User: The target is UPF0235 protein HKL88_03175 from a Bacteroidia bacterium, possibly just one domain of it. How does this 94-residue minibinder sit on it?

Target: MLVIFVKVKPGASHNELHVESPNMLSVKIKAKPVDGQANRYLVDYLAEKLNISRSKITIQKGASSRMKRIALGMVQSEWDEILKKISA

Starting design: SRKEEIRKKLLEKLIDRLINIIEKVLNQGKNFEIIDILADIIEALEKIMEKGHPSVADEIEEFIDEFEKKFESLSNEEKIEKLEEILDELEEVL

Co-folded model of the target and the binder:
Amino acid sequence: MLVIFVKVKPGASHNELHVESPNMLSVKIKAKPVDGQANRYLVDYLAEKLNISRSKITIQKGASSRMKRIALGMVQSEWDEILKKISA
Amino acid sequence: SRKEEIRKKLLEKLIDRLINIIEKVLNQGKNFEIIDILADIIEALEKIMEKGHPSVADEIEEFIDEFEKKFESLSNEEKIEKLEEILDELEEVL
């Protein structure tokens, strides 16, 4: 189980993902921060962008915060490969 | 009011500074205990901004100024103690 941190800006004009460091992402999403829908939207966006199953993405902490601790169901080598693809 | 809006903008800047500290801790050894407390402080500040209690902004700014200045000289235990103190204070305001 690998842990990353994701800084989220909801209500953006477009979805966007940027790698801040190997264990920290910055994500903009179009969904507004109302009721749990923004978190589902975030998980769907991450799954699409990282090309992984939604079941591999768990928000462990910060569900109501712009700074979220997220567990990825993978090992470091798999994450390193994903980082290379989304940073290219 | 303008004073309230100015303080809310200050809180946004302080949250950005706390996020920068999280990134620094991640790069220095991933002490998740410290990062989790920082994230809890961010969440507390977000709630204060939402509820309209921005009067704490000056106190939090003073704390962050000192914490950033002393970051490299504080042990992890000292960092945790200081962060828990300010978090407790913020939670009392909520």

Reply: Two binder helices lie against the target's strands and loops. The binder's Ile19, Ile22, Leu26, Phe32 and Ile35 cover a greasy patch that includes target Val3, Phe5, Met24 and Met67. Around it, binder Glu12 and Glu46 form salt bridges with target Arg66, Asp36 with target Arg69, and Asp40 with target Lys61. All structures and binding effects here come from computation, not measurement.

User: What do E23R, N27Y and I42S do together?

Reply: Binder Glu23 rests on target Met24, near the like-charged Glu20. Asn27 grazes target Ser21, and Ile42 brushes target Ser65, Arg66 and Met67. Predicted affinity is far lower, so the starting design remains the incumbent, the best so far. No reliable pose emerges, and no single change can be blamed.

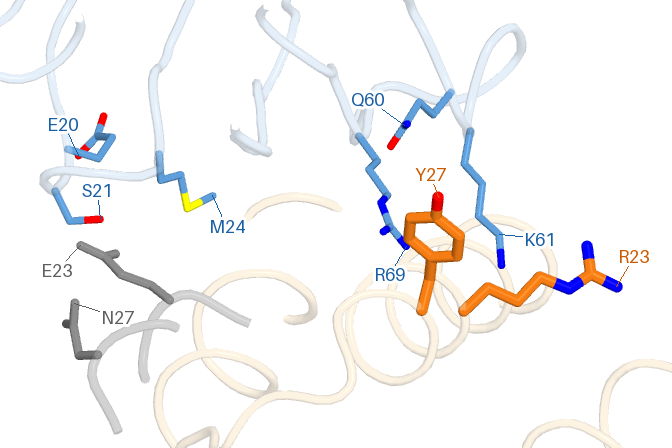
E23R and N27Y overlaid on the earlier pose near target Glu20, Ser21 and Met24, with old side chains gray, new ones orange and target residues blue. The close-ups each come from a single predicted structure, whose polar contacts are dashed; the text follows the consensus of the predictions, so the two can differ.

User: What about E12D, E23Q and E46Q?

Reply: Besides the contacts of Glu12 and Glu23, this involves Glu46, which hydrogen-bonds to target Ser65 and the Arg66 backbone alongside its salt bridge. The design has lower predicted affinity and is dropped. Asp12 keeps its bridge and Gln23 stays on target Met24. Neutral Gln46 retains backbone hydrogen bonds but loses the bridge, a plausible cost that this design doesn't isolate.

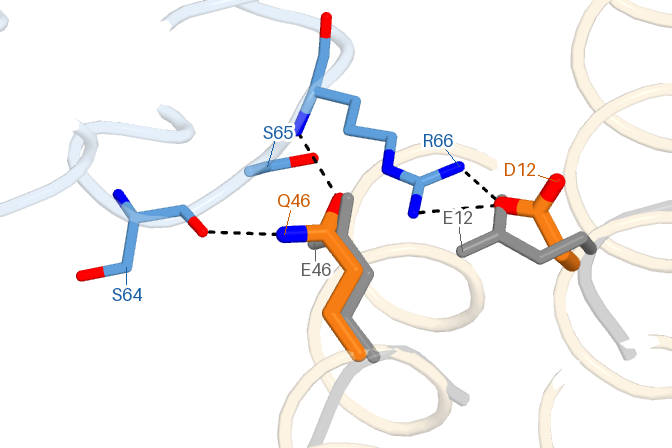
E46Q and E12D beside target Ser64, Ser65 and Arg66.

User: And I42Y alone?

Reply: Ile42, on the second helix, only skims target residues 65 to 67. With tyrosine, predicted affinity is much lower, and the incumbent stays. The binder cannot be placed with confidence; perhaps the ring is too bulky for that gap.

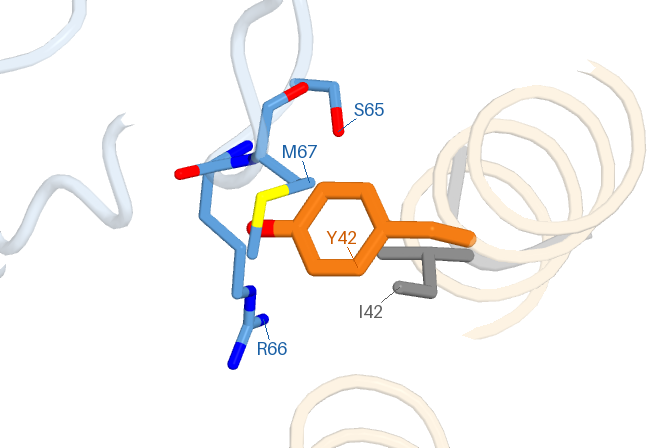
I42Y overlaid on the earlier pose by target Ser65, Arg66 and Met67.

User: Suppose I42Y comes with D36W and E46T?

Reply: That also replaces the acids paired with target Arg69 and Arg66. Predicted affinity is far lower than the incumbent's, again without a dependable pose. I42Y does that unaided, so this says little about the other two changes.

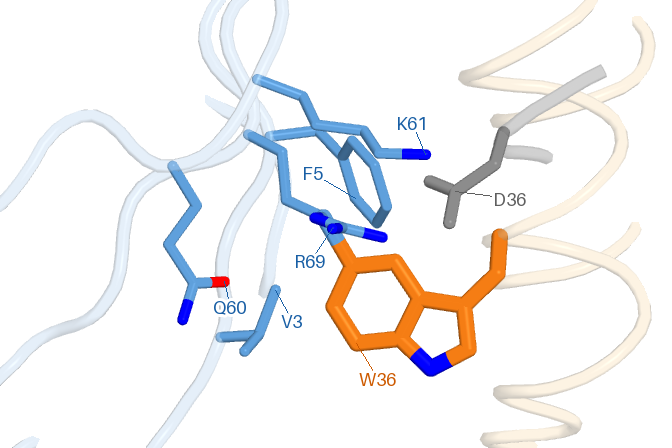
D36W near target Phe5, Lys61 and Arg69.

User: How does A39K fare?

Reply: Ala39, also on the second helix, lightly touches target Ser65 and Met67. Lysine leaves predicted affinity much lower and is discarded. The pose is uncertain, but a positive charge probably suits neither the greasy patch nor the target's basic residues nearby.

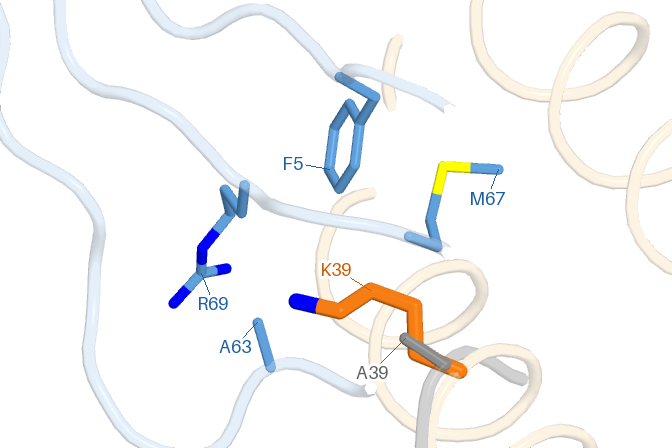
A39K among target Phe5, Met67 and Arg69.

User: What happens with L26N?

Reply: Leu26, on the first helix, lies against target Phe5, Asn23 and Met24. Predicted affinity is about the same, and the incumbent holds. Asn26 keeps the Met24 contact and hydrogen-bonds to target Ser21. Binder Glu23 gains a salt bridge with target Lys7, while Lys30 loses its hydrogen bond to target Asn23. The gains and losses may cancel.

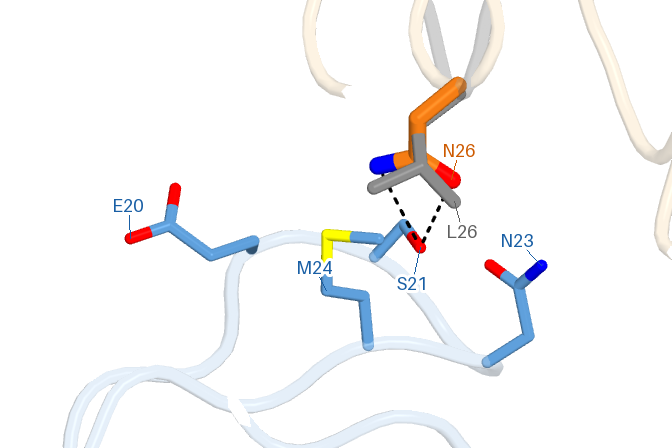
L26N near target Ser21, Asn23 and Met24, with the old binder overlaid on the new pose.

User: And E12D by itself?

Reply: This shortens the first-helix acid that pairs with target Arg66. Predicted affinity is higher, making this design the incumbent. Asp12 keeps the bridge, and binder Asp16 gains one with target Lys7, perhaps because the helix settles differently. That suggests the earlier triple change suffered from one or both glutamines.

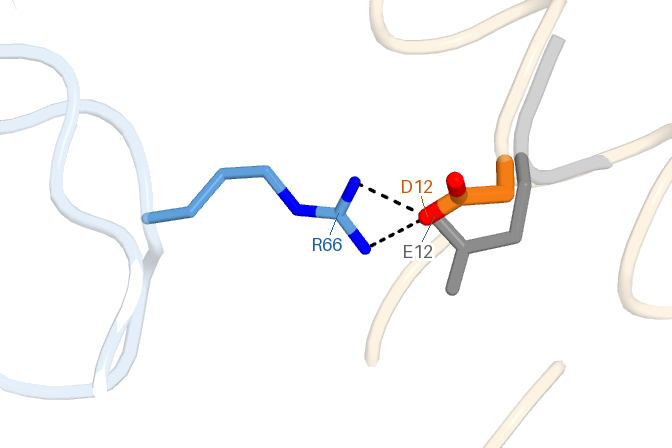
E12D beside target Arg66.

User: What does N20K do?

Reply: Asn20 is on the first helix, with no lasting target contact. The change leaves predicted affinity essentially level and is not kept. Lysine finds no steady partner either, which probably explains it.

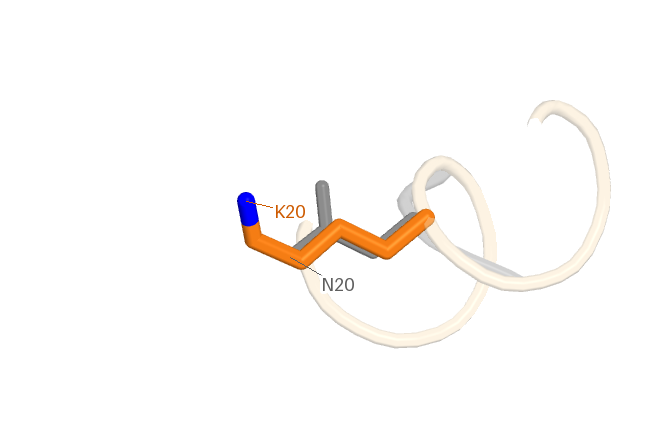
N20K, with no target residue close enough to draw.

User: How about Q28G, K30F and I35L?

Reply: Gln28 has no stable target contact, Lys30 in the binder's loop hydrogen-bonds to target Asn23, and Ile35 sits on target Phe5. Together the changes give far lower predicted affinity and are dropped. Gly28 makes no contact, Phe30 rests on Asn23 without the hydrogen bond, and Leu35 stays on Phe5. Binder Asp16 loses target Lys7 and Leu26 leaves Phe5, hinting at a shifted fit.

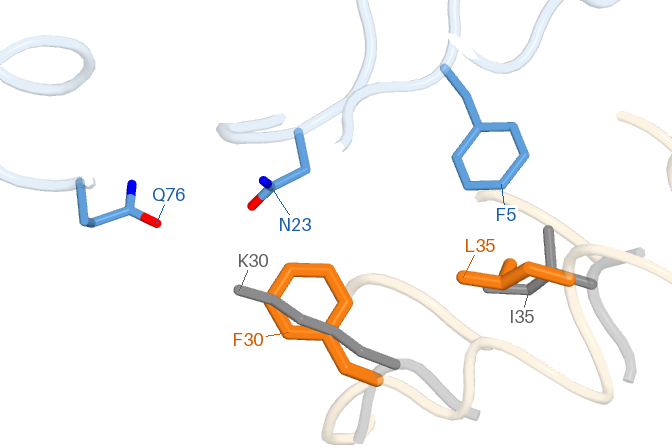
K30F and I35L near target Phe5, Asn23 and Gln76.

User: What if R7N accompanies K30F and I35L instead?

Reply: Binder Arg7 has no regular contact with the target. Here too predicted affinity is much lower, so the incumbent stands. Asn7 finds no partner, Phe30 just grazes target Phe5, and the same Asp16 and Leu26 contacts vanish. Suspicion falls on the two shared changes, without separating them.

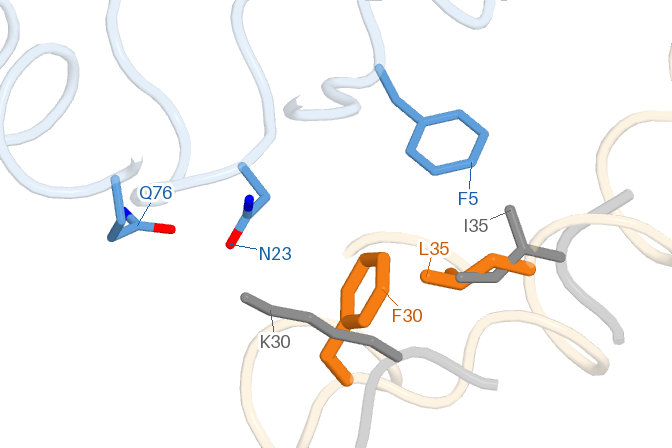
K30F and I35L in this design, with target Phe5, Asn23 and Gln76.

User: What comes of A39L?

Reply: In the incumbent, Ala39 makes only a glancing contact with target Lys61. Leucine gives higher predicted affinity and is carried forward. It nestles against target Phe5, Lys61 and Met67, apparently filling space that alanine leaves empty. Given the lysine result, the site seems to welcome bulk that is greasy and uncharged.

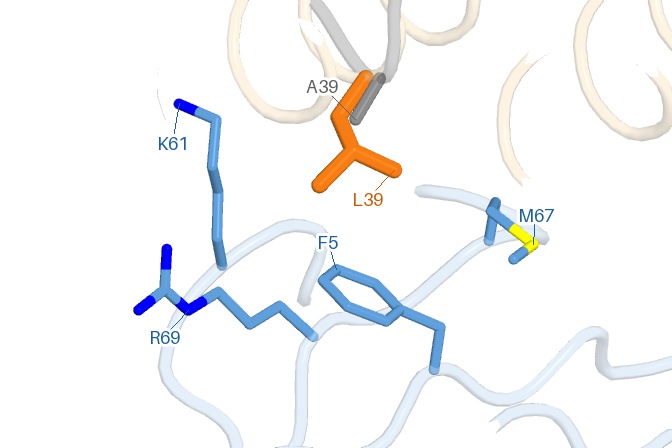
A39L among target Phe5, Lys61 and Met67.

User: And N20K, F32Y and L38M together?

Reply: Of the old residues, only Phe32 steadily touches the target, at Val3 and Phe5. Predicted affinity is higher, and all three changes join the incumbent. Tyr32 covers the same pair, while Lys20 and Met38 make no lasting contact, so the contacts don't explain the gain. N20K alone made little difference earlier, but neither other change is isolated.

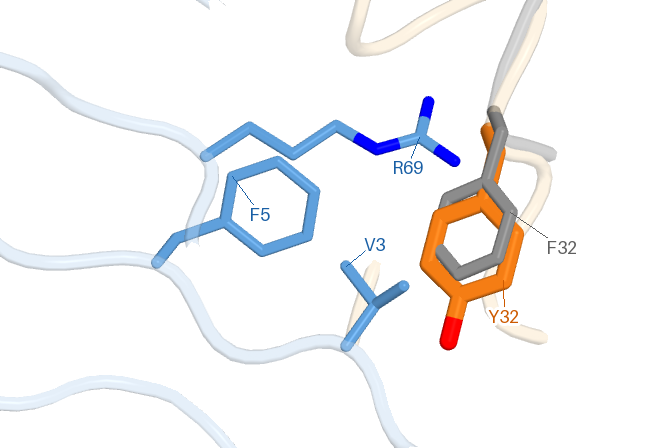
F32Y by target Val3, Phe5 and Arg69.

User: What about K30F on its own?

Reply: Lys30 now only brushes target Asn23 and Gln76. The design's predicted affinity is far lower, so lysine stays. Phe30 leans on target Phe5, and binder Ile22 gains contact with target Met67, yet added packing is not enough. The ring may disturb the binder's loop. This change could account for both earlier losses involving it, leaving I35L unresolved.

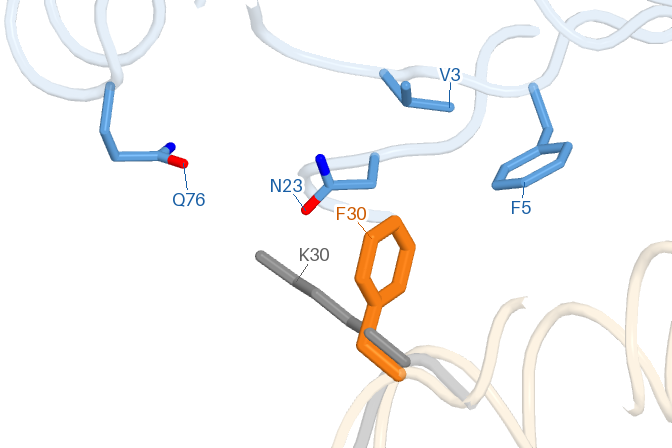
K30F near target Phe5, Asn23 and Gln76.

User: How does D36E turn out?

Reply: Asp36 lies against target Lys61 and forms a salt bridge with target Arg69. With glutamate, predicted affinity is much lower, and the incumbent is retained. Glu36 bridges to both residues, but binder Tyr32 loses target Val3, Ile19 loses target Met24, and Glu23 sits near the like-charged target Glu20. The longer side chain may nudge the binder out of position.

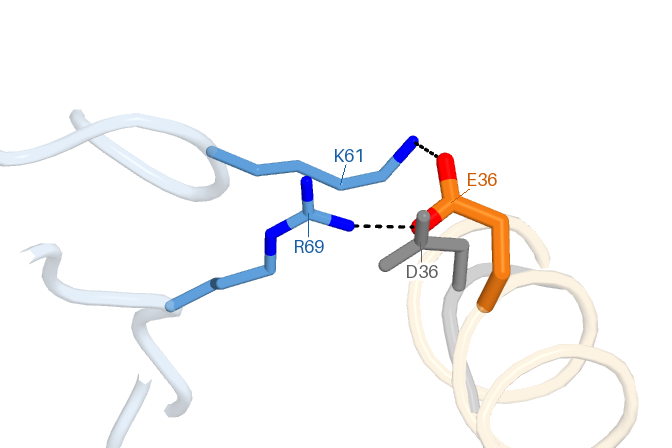
D36E with target Lys61 and Arg69.

User: What does I42V give?

Reply: Ile42 now presses against target Met67. Predicted affinity is lower with valine, so isoleucine stays. One carbon smaller, Val42 hardly reaches target Ser65 and Met67, and binder Ile19 and Ile22 come off target Met24. Taken with the tyrosine result, this suggests a space that needs filling but has little room to spare.

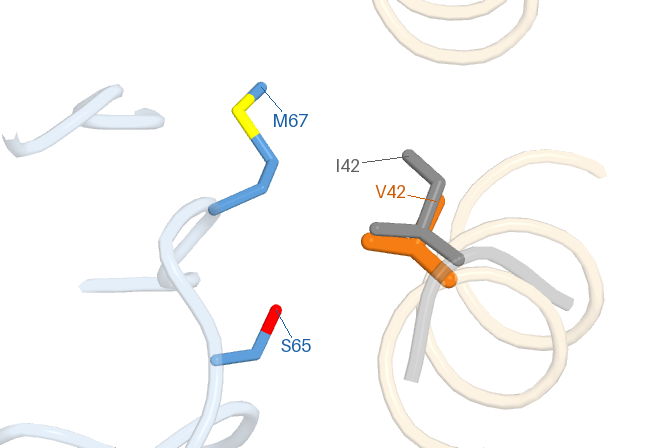
I42V next to target Ser65 and Met67.

User: And I35T?

Reply: Ile35 is part of the cover over target Phe5. There is little change in predicted affinity, and threonine is not adopted. Thr35 still touches Phe5, which binder Ile22 now reaches too, while Leu26 leaves target Met24. Threonine's similar branched shape may be enough here.

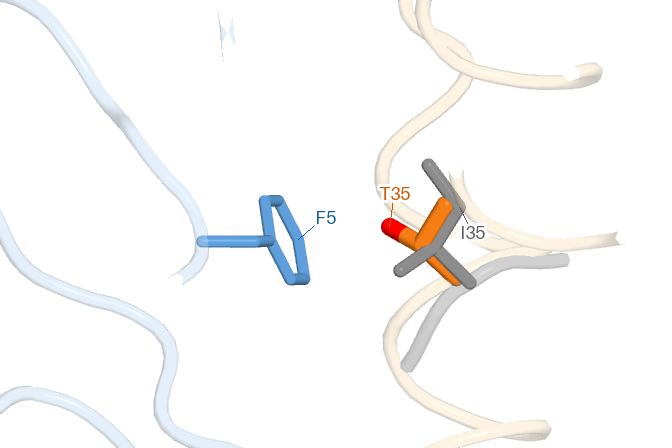
I35T against target Phe5.

User: Does K9E matter?

Reply: Lys9, on the first helix, has no persistent target contact. Reversing its charge leaves predicted affinity about even, so the incumbent carries on. Glu9 also lacks a partner, and is presumably too distant to benefit from the target's basic residues.

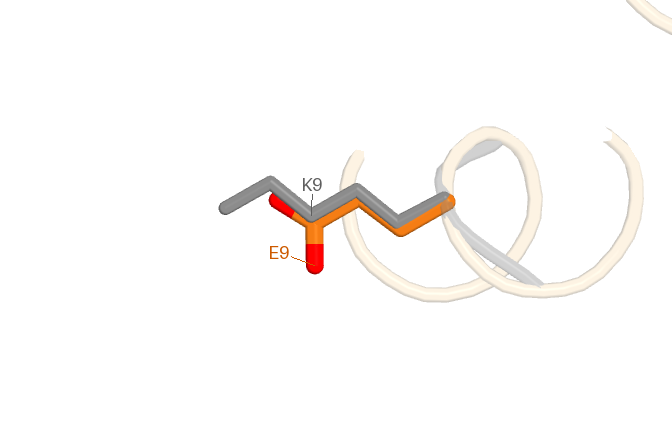
K9E, with no target residue within drawing range.

User: What about I80L?

Reply: Ile80 is on the fourth helix, outside the interface. Predicted affinity is practically unchanged, and isoleucine remains. Leu80 doesn't engage the target either, and the binder seems to tolerate the similar side chain.

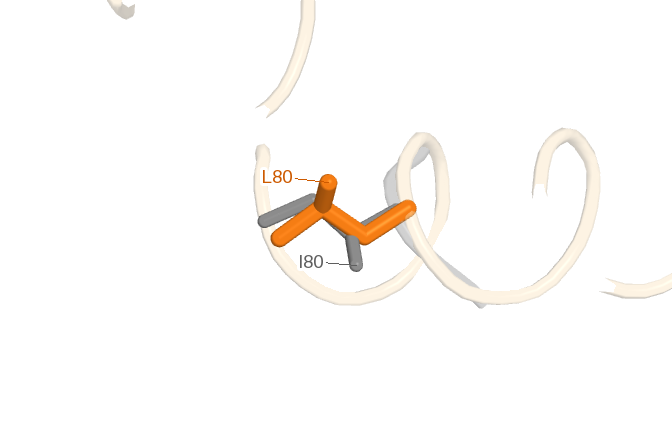
I80L, with no target residue near enough to show.

User: Which design is best overall?

Reply: The one carrying E12D, N20K, F32Y, L38M and A39L. Its predicted affinity is far higher than the starting design's, and its interface is modelled with confidence.

Final design: SRKEEIRKKLLDKLIDRLIKIIEKVLNQGKNYEIIDIMLDIIEALEKIMEKGHPSVADEIEEFIDEFEKKFESLSNEEKIEKLEEILDELEEVL

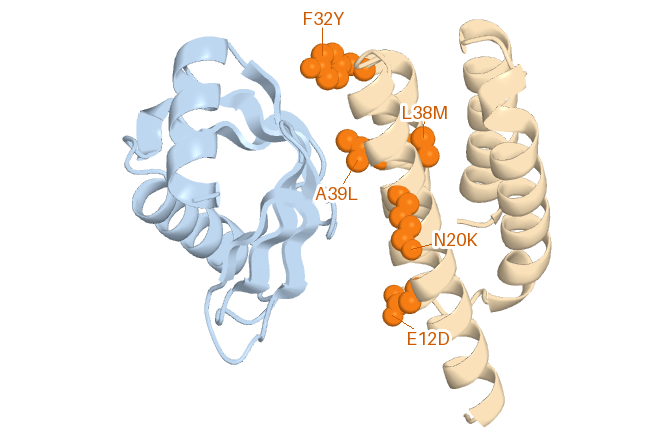
The final complex, with the target pale blue, the binder pale orange and side chains that differ from the start as orange spheres.

User: So what does this target want from a binder?

Reply: The predictions favor a snug hydrophobic center edged with acids. In the center, binder Leu39 fits against target Phe5, Lys61 and Met67, and Ile42 against Met67. Binder Ile19, Ile22 and Leu26 cover target Met24, and an aromatic residue at 32 covers target Val3 and Phe5. Positions 26 and 35 tolerate the polar asparagine and threonine, respectively.

At the edge, binder Asp12 and Glu46 pair with target Arg66, Asp16 with target Lys7, Asp36 with target Arg69, and Asp40 with target Lys61. Length matters as well as charge: aspartate is favored over glutamate at both 12 and 36.

The predictions argue against lysine at binder position 39, tyrosine or valine at 42, and phenylalanine at 30. Removing the charge at 46 is also suspect, though it appears only alongside other changes.